User: The target is a response regulator transcription factor from Gallaecimonas pentaromativorans.

Target sequence: MSTPSLVAIVDDEAPIRAALNSLVRVLGYQAVEFDCAEAFLASAAYSHSQCQCLIVDVQMPGMSGLELLDKLKNEANPLPVIIISAHFESKTKQKPDGALCMLSKPFSAEQMIACLDEALSA

Starting nanobody, numbered sequentially along the chain: DVQLVESGGGLVQPGGSLRLSCAASESISLSGTIAWYRQGPGEQRELVAVILSSGRTAYADSVKGRFTISRDNAKNMVYLLMSNLRPEDTAVYYCNRSLLGPWGQGTQVTVSS

Backbone model:
């Protein structure tokens, strides 16, 4: 059948990467994990545009998720980006320019599924 | 804080069946998106089944065809029917609306001969 969409997951916390990987695969997509933004930028998922959606955490060692988003925006990269952030950071914050969604941890499965559906629908 | 309570676990032989139950500890509706997760010894927690608010269901490949998630709105319950159980299904099982917790105590499923 057709090749499932590939979702890149960038988060420095293994339990969070595992939870997101599990959800993405259960929904019928493929997932690839990176423990930092630099690893994503060094990957074929980025360099060969092999992924159709990026889930990225704001707070990571090295390049932050917001810095990665800004890099993609400056490249005019159309890759849909779902930002996830720590609970306290999302209270009054608007969605960053260039992101499709912003979700505060802990987010519901329903919230993430809605974002993925939007990113990966046509 | 709302907490979901898991029950129905136990010791079962390979090939056996169990039905897990998920109940809310307070007056919270389980009509939204609910998922079952499991965590084996030394393993990360994985999502094994989800039922969406629309009623659509999806399953991890490792359990597809063997597990069935369902919801009973009249009883405000979500269930996981596990059939043809294997030793690798041994884990603590949790239900949750969230991917990242908080988590209840879970219910232990042990599959051994």
């Amino acid at each position: 059948m057709s090749t499932p969409s590939l979702v890149a997951i960038v988060d420095d916390e293994a339990p969070i990467r595992a939870a997101l990987n599990s959800l993405v695969r259960v929904l019928g997509y493929q997932a690839v994990e990176f423990d930092c933004a630099e690893a994503f930028l060094a990957s074929a998922a980025y360099s060969h545009s092999q992924c159709q959606c990026l889930i990225v955490d704001v707070q990571m060692p090295g390049m932050s998720g917001l810095e990665l988003l800004d890099k993609l925006k400056n490249e005019a990269n159309p890759l849909p980006v779902i930002i996830i952030s720590a609970h306290f950071e999302s209270k009054t914050k608007q969605k960053p320019d260039g992101a499709l969604c912003m979700l505060s941890k802990p987010f519901s499965a329903e919230q993430m599924i809605a974002c993925l559906d939007e990113a990966l629908s046509a | 804080d709302v907490q979901l309570v898991e029950s129905g676990g136990g010791l079962v032989q390979p090939g056996g069946s169990l039905r897990l139950s998920c109940a809310a500890s307070e007056s919270i509706s389980l009509s939204g998106t609910i998922a079952w997760y499991r965590q084996g010894p030394g393993e990360q927690r994985e999502l094994v089944a989800v039922i969406l608010s629309s009623g659509r269901t999806a399953y991890a490949d490792s359990v597809k065809g063997r597990f069935t998630i369902s919801r009973d709105n009249a009883k405000n319950m979500v269930y996981l029917l596990m059939s043809n159980l294997r030793p690798e299904d041994t884990a603590v099982y949790y239900c949750n609306r969230s991917l990242l917790g908080p988590w209840g105590q879970g219910t232990q499923v042990t599959v051994s001969s």

Expert: All structures and outcomes here come from comparing computed interfaces, not from measurement.

User: What does Gly32→Pro/Ala58→Leu/Arg97→Tyr/Gly101→Asn do to the binder?

Expert: Gly32 and Gly101 graze target Glu110 and Pro106 respectively, Ala58 rests on target Val26, and Arg97 shares a backbone hydrogen bond with target Ala109. Predicted binding is greatly reduced. No reliable pose emerges, so contacts cannot explain the loss.

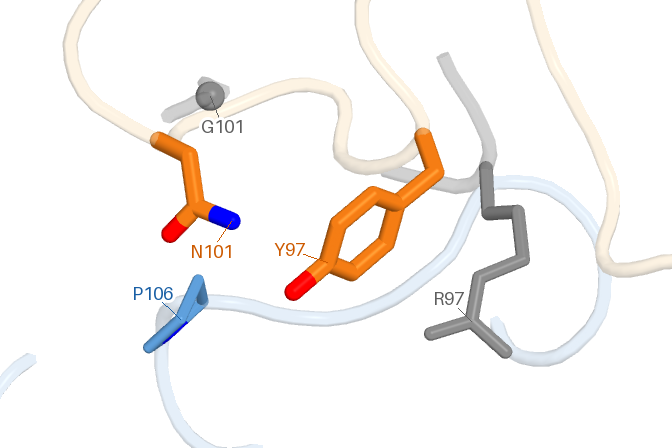
Arg97→Tyr/Gly101→Asn near target Pro106, with old side chains gray, new ones orange and target residues blue. Dashes in these pictures mark polar contacts in a single prediction; a bond that most other predictions lack is treated as absent in the text.

User: What about Val50→Trp/Leu52→Phe/Ser98→Arg/Leu99→Asn?

Expert: Val50 skims target Val26, and Leu52 meets target Ile113. Ser98 and Leu99 hydrogen-bond to the backbone of target Phe107, with Leu99 nestled against target Leu20, Leu23 and Phe107. Predicted binding is sharply reduced, with no dependable pose. Putting polar asparagine in a hydrophobic patch may contribute.

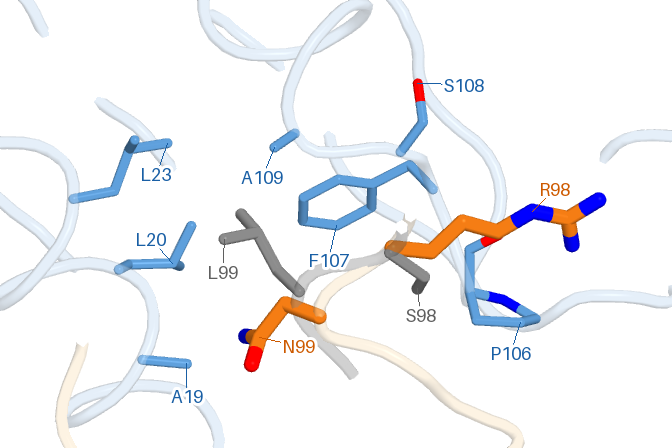
Leu99→Asn/Ser98→Arg, overlaid on the earlier pose, near target Leu20, Leu23 and Phe107.

User: And Thr33→Gly alone?

Expert: Thr33, in CDR1, lies against target Glu110. Predicted binding is improved, making this the running best. Gly33 and binder Ser53 gain backbone hydrogen bonds with Glu110, binder Leu52 now touches it, and binder Arg56 forms a salt bridge with target Asp117. Removing the branched side chain probably lets the glutamate settle closer.

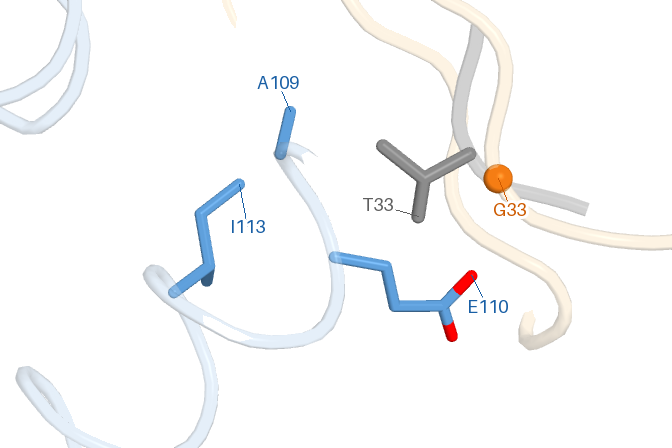
Thr33→Gly beside target Ala109, Glu110 and Ile113.

User: How does Ala58→Ile/Arg97→Tyr/Ser98→Tyr/Leu100→His fare?

Expert: Ala58 now only brushes target Val26. Arg97 and Ser98 bond to the target backbone, and Leu100 touches target Ile16, Lys105 and Phe107. This design improves predicted binding and becomes the running best. Ile58 reaches target Leu27, Tyr97 meets target Ser108, Tyr98 covers target Pro106 and Phe107, and His100 adds Pro106. Binder Leu99 gains target Ala109, while Leu52 leaves target Ile113. Broader packing seems to outweigh the lost hydrogen bonds, though no single replacement can be credited.

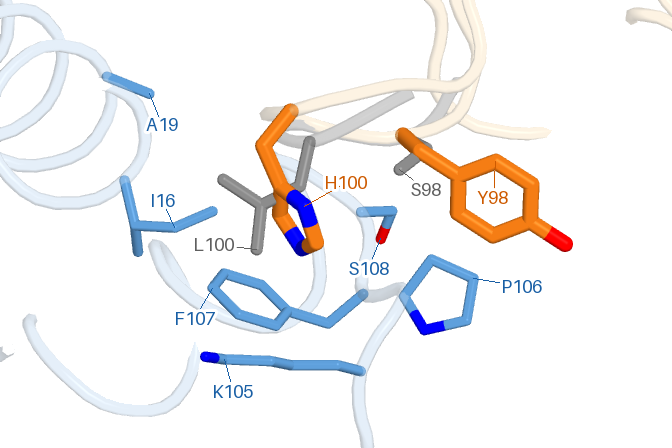
Leu100→His/Ser98→Tyr among target Ile16, Lys105, Pro106 and Phe107.

User: What happens with Leu52→Ile/Ile58→Val/Tyr97→Phe/Gly101→Ile?

Expert: The first three sit against target Glu110, Leu27 and Ser108 respectively, and Gly101 hardly reaches target Pro106. Predicted binding is reduced. Ile52 keeps Glu110, Val58 touches target Val26 and Leu27, and Ile101 meets Pro106, but Phe97 only skims the target. These contacts offer no clear explanation.

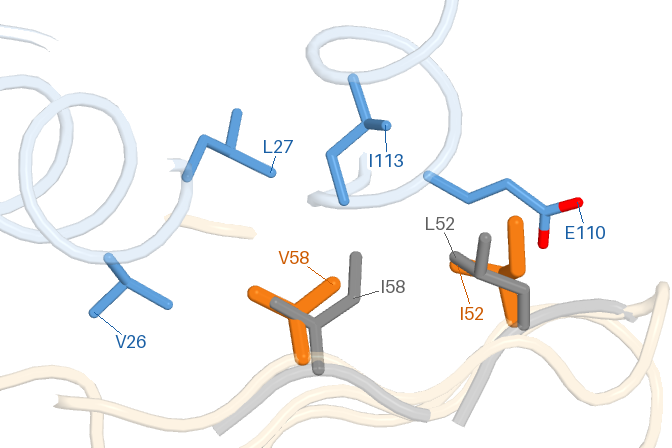
Ile58→Val/Leu52→Ile with target Val26, Leu27, Glu110 and Ile113.

User: And Ile58→Ala/Tyr97→Arg/Tyr98→Gly/His100→Trp?

Expert: Together the old residues cover target Leu27, Ile16 and the loop from Lys105 to Ser108. Predicted binding is greatly reduced. Arg97 regains its backbone bond and Trp100 reaches target Ala19, but Ala58 and Gly98 make little contact. Binder Leu99 loses target Ala19, Leu20 and its bond to Phe107, suggesting that bulky tryptophan or flexible glycine unseats CDR3.

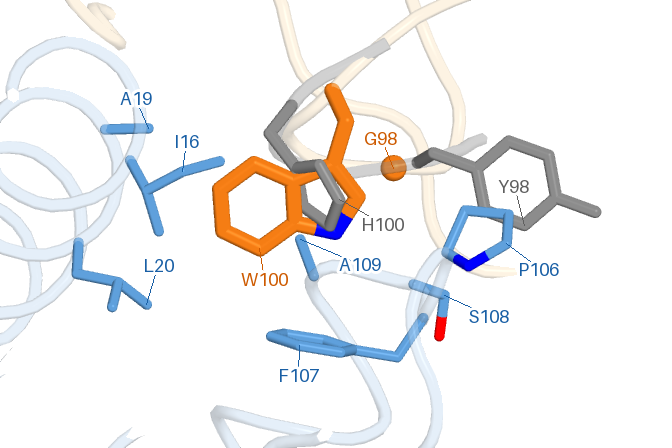
His100→Trp/Tyr98→Gly near target Ile16, Ala19, Pro106 and Phe107.

User: What does Tyr98→Phe do by itself?

Expert: Tyr98, in CDR3, lies on target Pro106 and Phe107. Predicted binding is essentially unchanged, and the running best keeps tyrosine. Phenylalanine makes the same contacts, so the ring probably matters more than the hydroxyl.

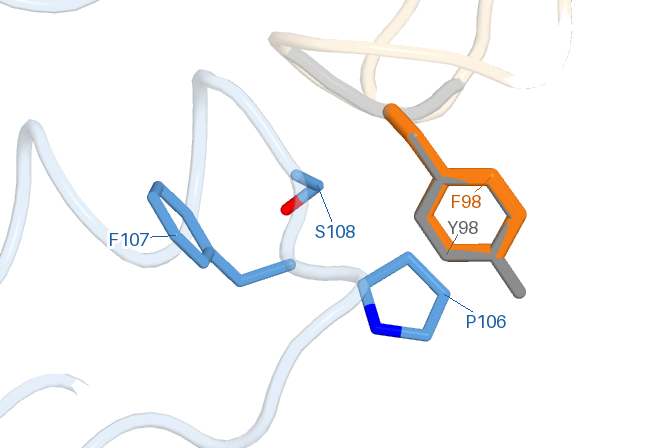
Tyr98→Phe beside target Pro106, Phe107 and Ser108.

User: How about Gly32→Phe/Val50→Ile/Leu52→Phe/Ser53→Asp?

Expert: Gly32 grazes target Glu110, Leu52 leans on it and Ser53 hydrogen-bonds to it, while Val50 brushes target Ile113. The replacements strongly reduce predicted binding and leave the pose uncertain. Aspartate may repel Glu110, and the added rings may crowd it.

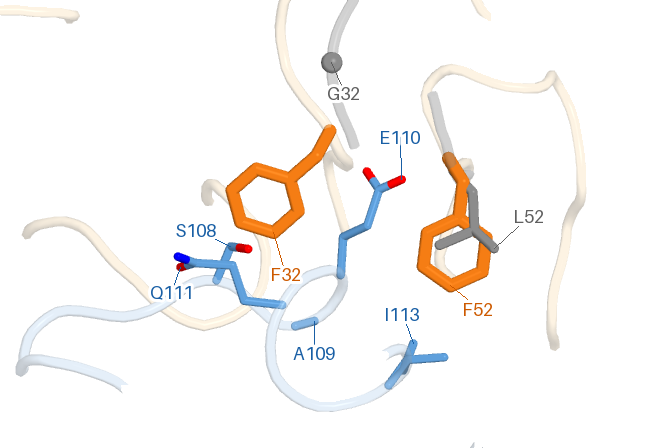
Gly32→Phe/Leu52→Phe, overlaid on the earlier pose, near target Glu110, Gln111 and Ile113.

User: And His100→Thr?

Expert: His100, in CDR3, contacts target Ile16, Lys105, Pro106 and Phe107. Predicted binding stays about the same, so histidine remains. Thr100 keeps only Ile16, and binder Leu99 loses target Ala109. The ring's extra contacts apparently add little.

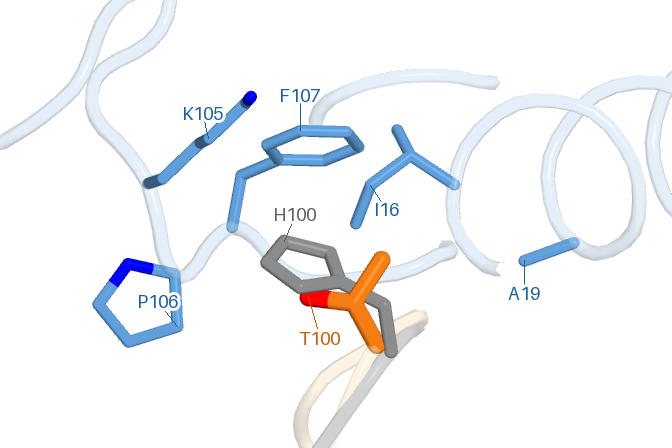
His100→Thr with target Ile16, Lys105, Pro106 and Phe107.

User: What comes of Gly55→Asp/Ile58→Ala/Tyr98→Asp/His100→Thr?

Expert: Gly55 has no stable contact, Ile58 meets target Leu27, and Tyr98 and His100 share target Pro106 and Phe107. Here predicted binding is reduced. Asp55 stays free, Ala58 only grazes target Val26, Asp98 keeps just Pro106, and Thr100 just target Ile16. Since threonine alone is tolerated, lost packing at binder position 58 or 98 is a likelier cause.

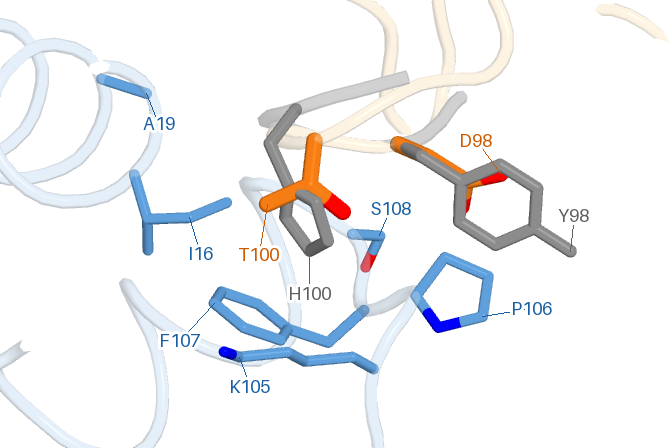
His100→Thr/Tyr98→Asp near target Ile16, Pro106 and Phe107.

User: What about Gly32→Leu/Tyr59→Phe/Tyr97→Leu/Tyr98→Leu?

Expert: Gly32 and Tyr59 lightly touch target Glu110 and Val26 respectively, while Tyr97 and Tyr98 span target Pro106 to Ser108. Predicted binding is greatly reduced, and the binder cannot be placed reliably. This is again what happens when Gly32 is replaced, hinting at limited room there, although that replacement is not isolated.

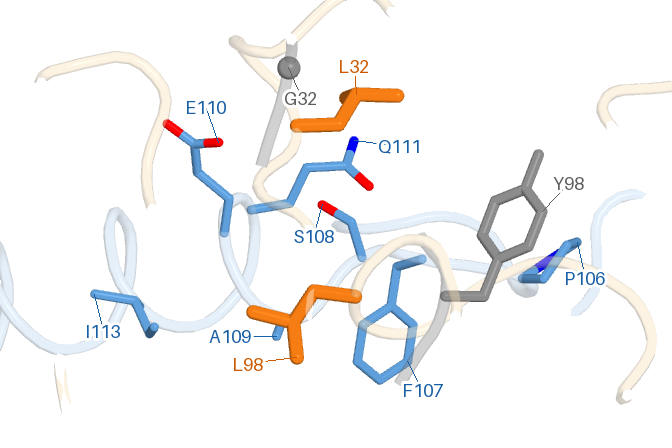
Tyr98→Leu/Gly32→Leu, overlaid on the earlier pose, near target Pro106, Phe107 and Glu110.

User: And Leu99→Phe alone?

Expert: Leu99, in CDR3, sits among target Ala19, Leu20, Leu23, Phe107 and Ala109, bonded to the Phe107 backbone. The replacement reduces predicted binding. Phe99 retains all those contacts, but binder His100 loses target Pro106. The rigid ring may fit less comfortably and nudge its neighbour.

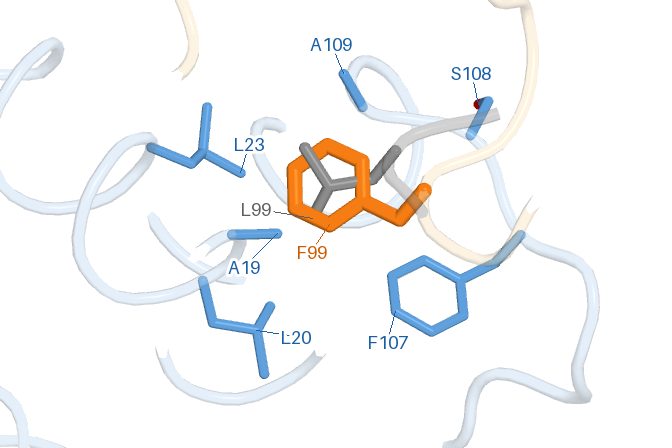
Leu99→Phe among target Ala19, Leu20, Leu23 and Phe107.

User: How does Ile28→Thr/Gly33→Ser/Leu99→Met/His100→Thr fare?

Expert: Ile28 has no lasting contact, Gly33 bonds to target Glu110, Leu99 occupies that hydrophobic pocket, and His100 spans target Ile16 and Lys105 to Phe107. Predicted binding is improved, giving a new running best. Thr28 stays free, and Ser33 rests against Glu110. Met99 keeps leucine's contacts and adds target Ser108, while Thr100 touches Ile16 and Phe107 and hydrogen-bonds to the latter's backbone. Flexible methionine may help threonine make a bond it lacks as a lone replacement, but the credit cannot be divided.

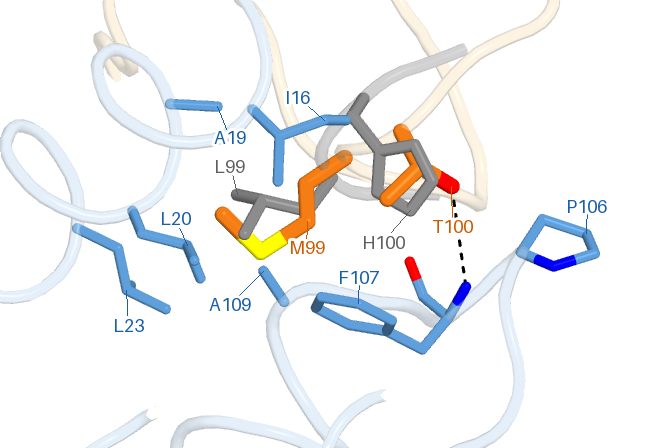
Leu99→Met/His100→Thr with target Ile16, Leu20, Leu23 and Phe107.

User: What does Tyr97→Arg do?

Expert: In the running best, Tyr97 only skims target Ser108 and Ala109. Predicted binding is practically unchanged, so tyrosine stays. Arginine makes the same faint contacts, suggesting this CDR3 side chain contributes little here.

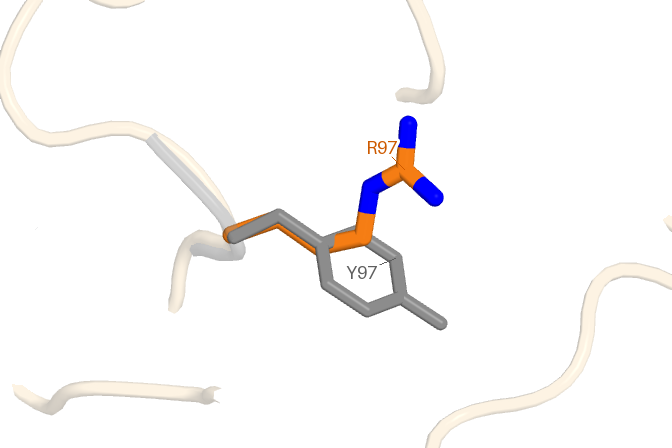
Tyr97→Arg, with no target residue near enough to draw.

User: And Thr100→Trp?

Expert: Thr100 touches target Ile16 and Phe107 and bonds to the Phe107 backbone. Predicted binding is sharply reduced. Trp100 touches both and adds target Lys105, but lacks the hydrogen bond. That loss, perhaps with crowding by the large ring, probably outweighs the added contact.

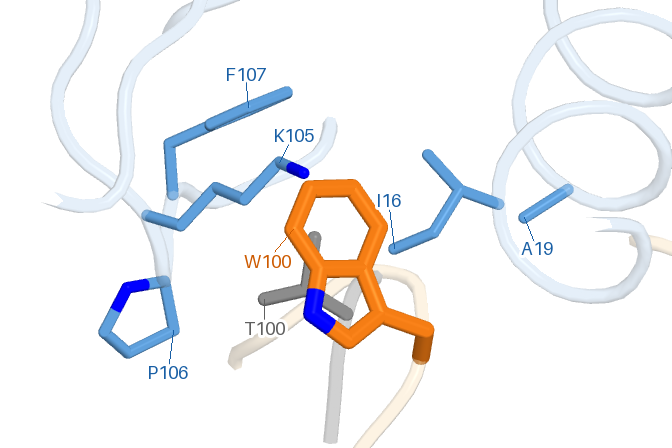
Thr100→Trp beside target Ile16, Lys105 and Phe107.

User: What happens with Leu52→Glu/Tyr59→Pro/Tyr97→Phe/Thr100→Ile?

Expert: Leu52 leans on target Glu110, both tyrosines make only glancing contact, and Thr100 bonds to target Phe107. This design has greatly reduced predicted binding. Glu52 puts negative charge beside Glu110, Ile100 keeps packing but has no hydroxyl for the bond, and Pro59 and Phe97 remain peripheral. Repulsion and the missing bond are plausible causes, and proline may also distort the backbone.

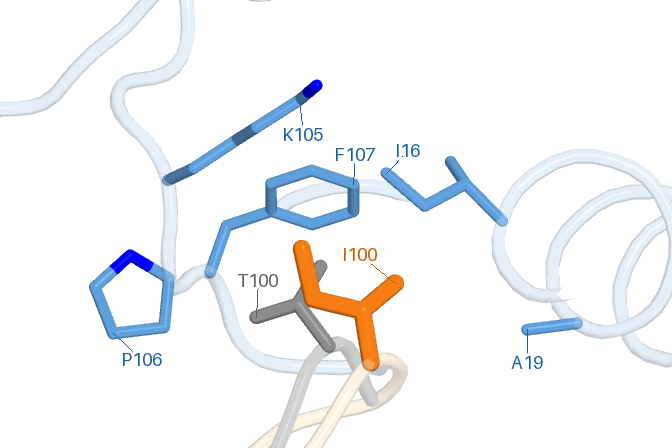
Thr100→Ile near target Ile16, Lys105 and Phe107.

User: How about Ser53→Thr/Ile58→Leu/Tyr59→Trp/Met99→Arg?

Expert: Ser53 bonds to target Glu110, Ile58 meets target Leu27, Tyr59 brushes target Val26, and Met99 fills the pocket. Predicted binding is strongly reduced, with no trustworthy pose. Burying charged arginine among hydrophobic residues is the leading suspect, though the other replacements may contribute.

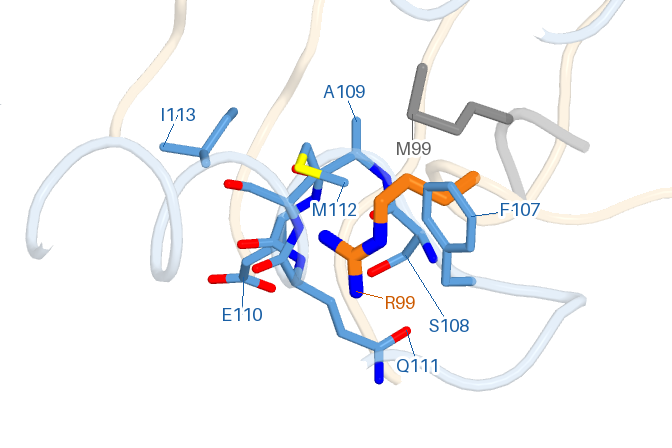
Met99→Arg, overlaid on the earlier pose, near target Phe107, Ala109 and Met112.

User: And Ser33→Tyr?

Expert: Ser33 rests against target Glu110. The replacement greatly reduces predicted binding. Tyr33 spreads across target Ser108, Ala109 and Glu110, and binder Ile58 gains target Val26, but Thr100 loses its bond to target Phe107. The ring probably shifts the binder enough to disturb CDR3.

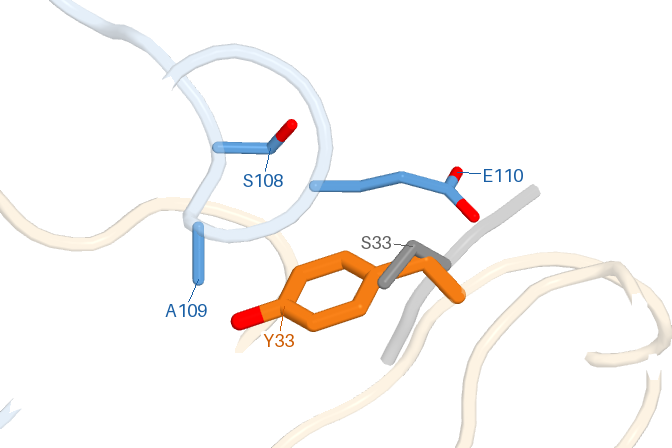
Ser33→Tyr beside target Ser108, Ala109 and Glu110.

User: Which design is best overall?

Expert: It carries Ile28→Thr/Thr33→Ser/Ala58→Ile/Arg97→Tyr/Ser98→Tyr/Leu99→Met/Leu100→Thr. Predicted binding is greatly improved over the start, and the interface is modelled with confidence.

Its sequence: DVQLVESGGGLVQPGGSLRLSCAASESTSLSGSIAWYRQGPGEQRELVAVILSSGRTIYADSVKGRFTISRDNAKNMVYLLMSNLRPEDTAVYYCNYYMTGPWGQGTQVTVSS

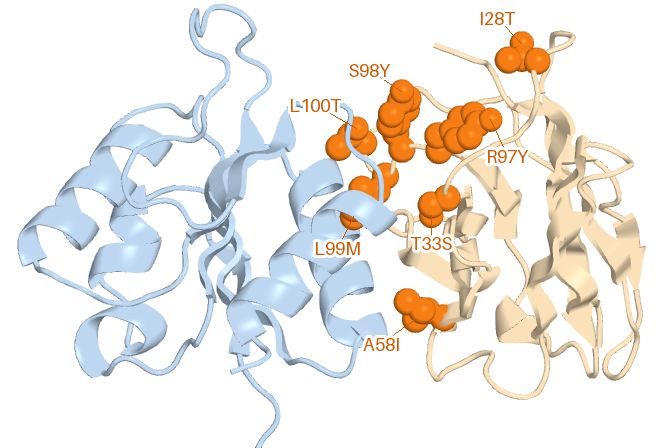
The whole final complex, with the target pale blue, the binder pale orange and side chains that differ from the start as orange spheres.

User: What does this target want from a binder?

Expert: The predictions favor a CDR3 anchored on target Phe107. Binder position 99 suits a flexible hydrophobic side chain, methionine or leucine, reaching target Ala19, Leu20 and Leu23 while its backbone bonds to Phe107. Position 98 suits an aromatic ring over target Pro106, and position 100 a small hydrogen-bonding residue such as threonine. Position 97 accepts tyrosine or arginine.

Around target Glu110, they favor glycine or serine at binder position 33, alongside Leu52 and hydrogen-bonding Ser53. Binder Ile58 meets target Leu27, and framework Gln44 and Leu47, never varied, rest on the same helix.

They disfavor tyrosine at binder position 33, phenylalanine at 99 and tryptophan at 100. Less certainly, because the replacements come in groups, they argue against replacing Gly32, placing acids at 52, 53 or 98, and burying polar or charged side chains at 99.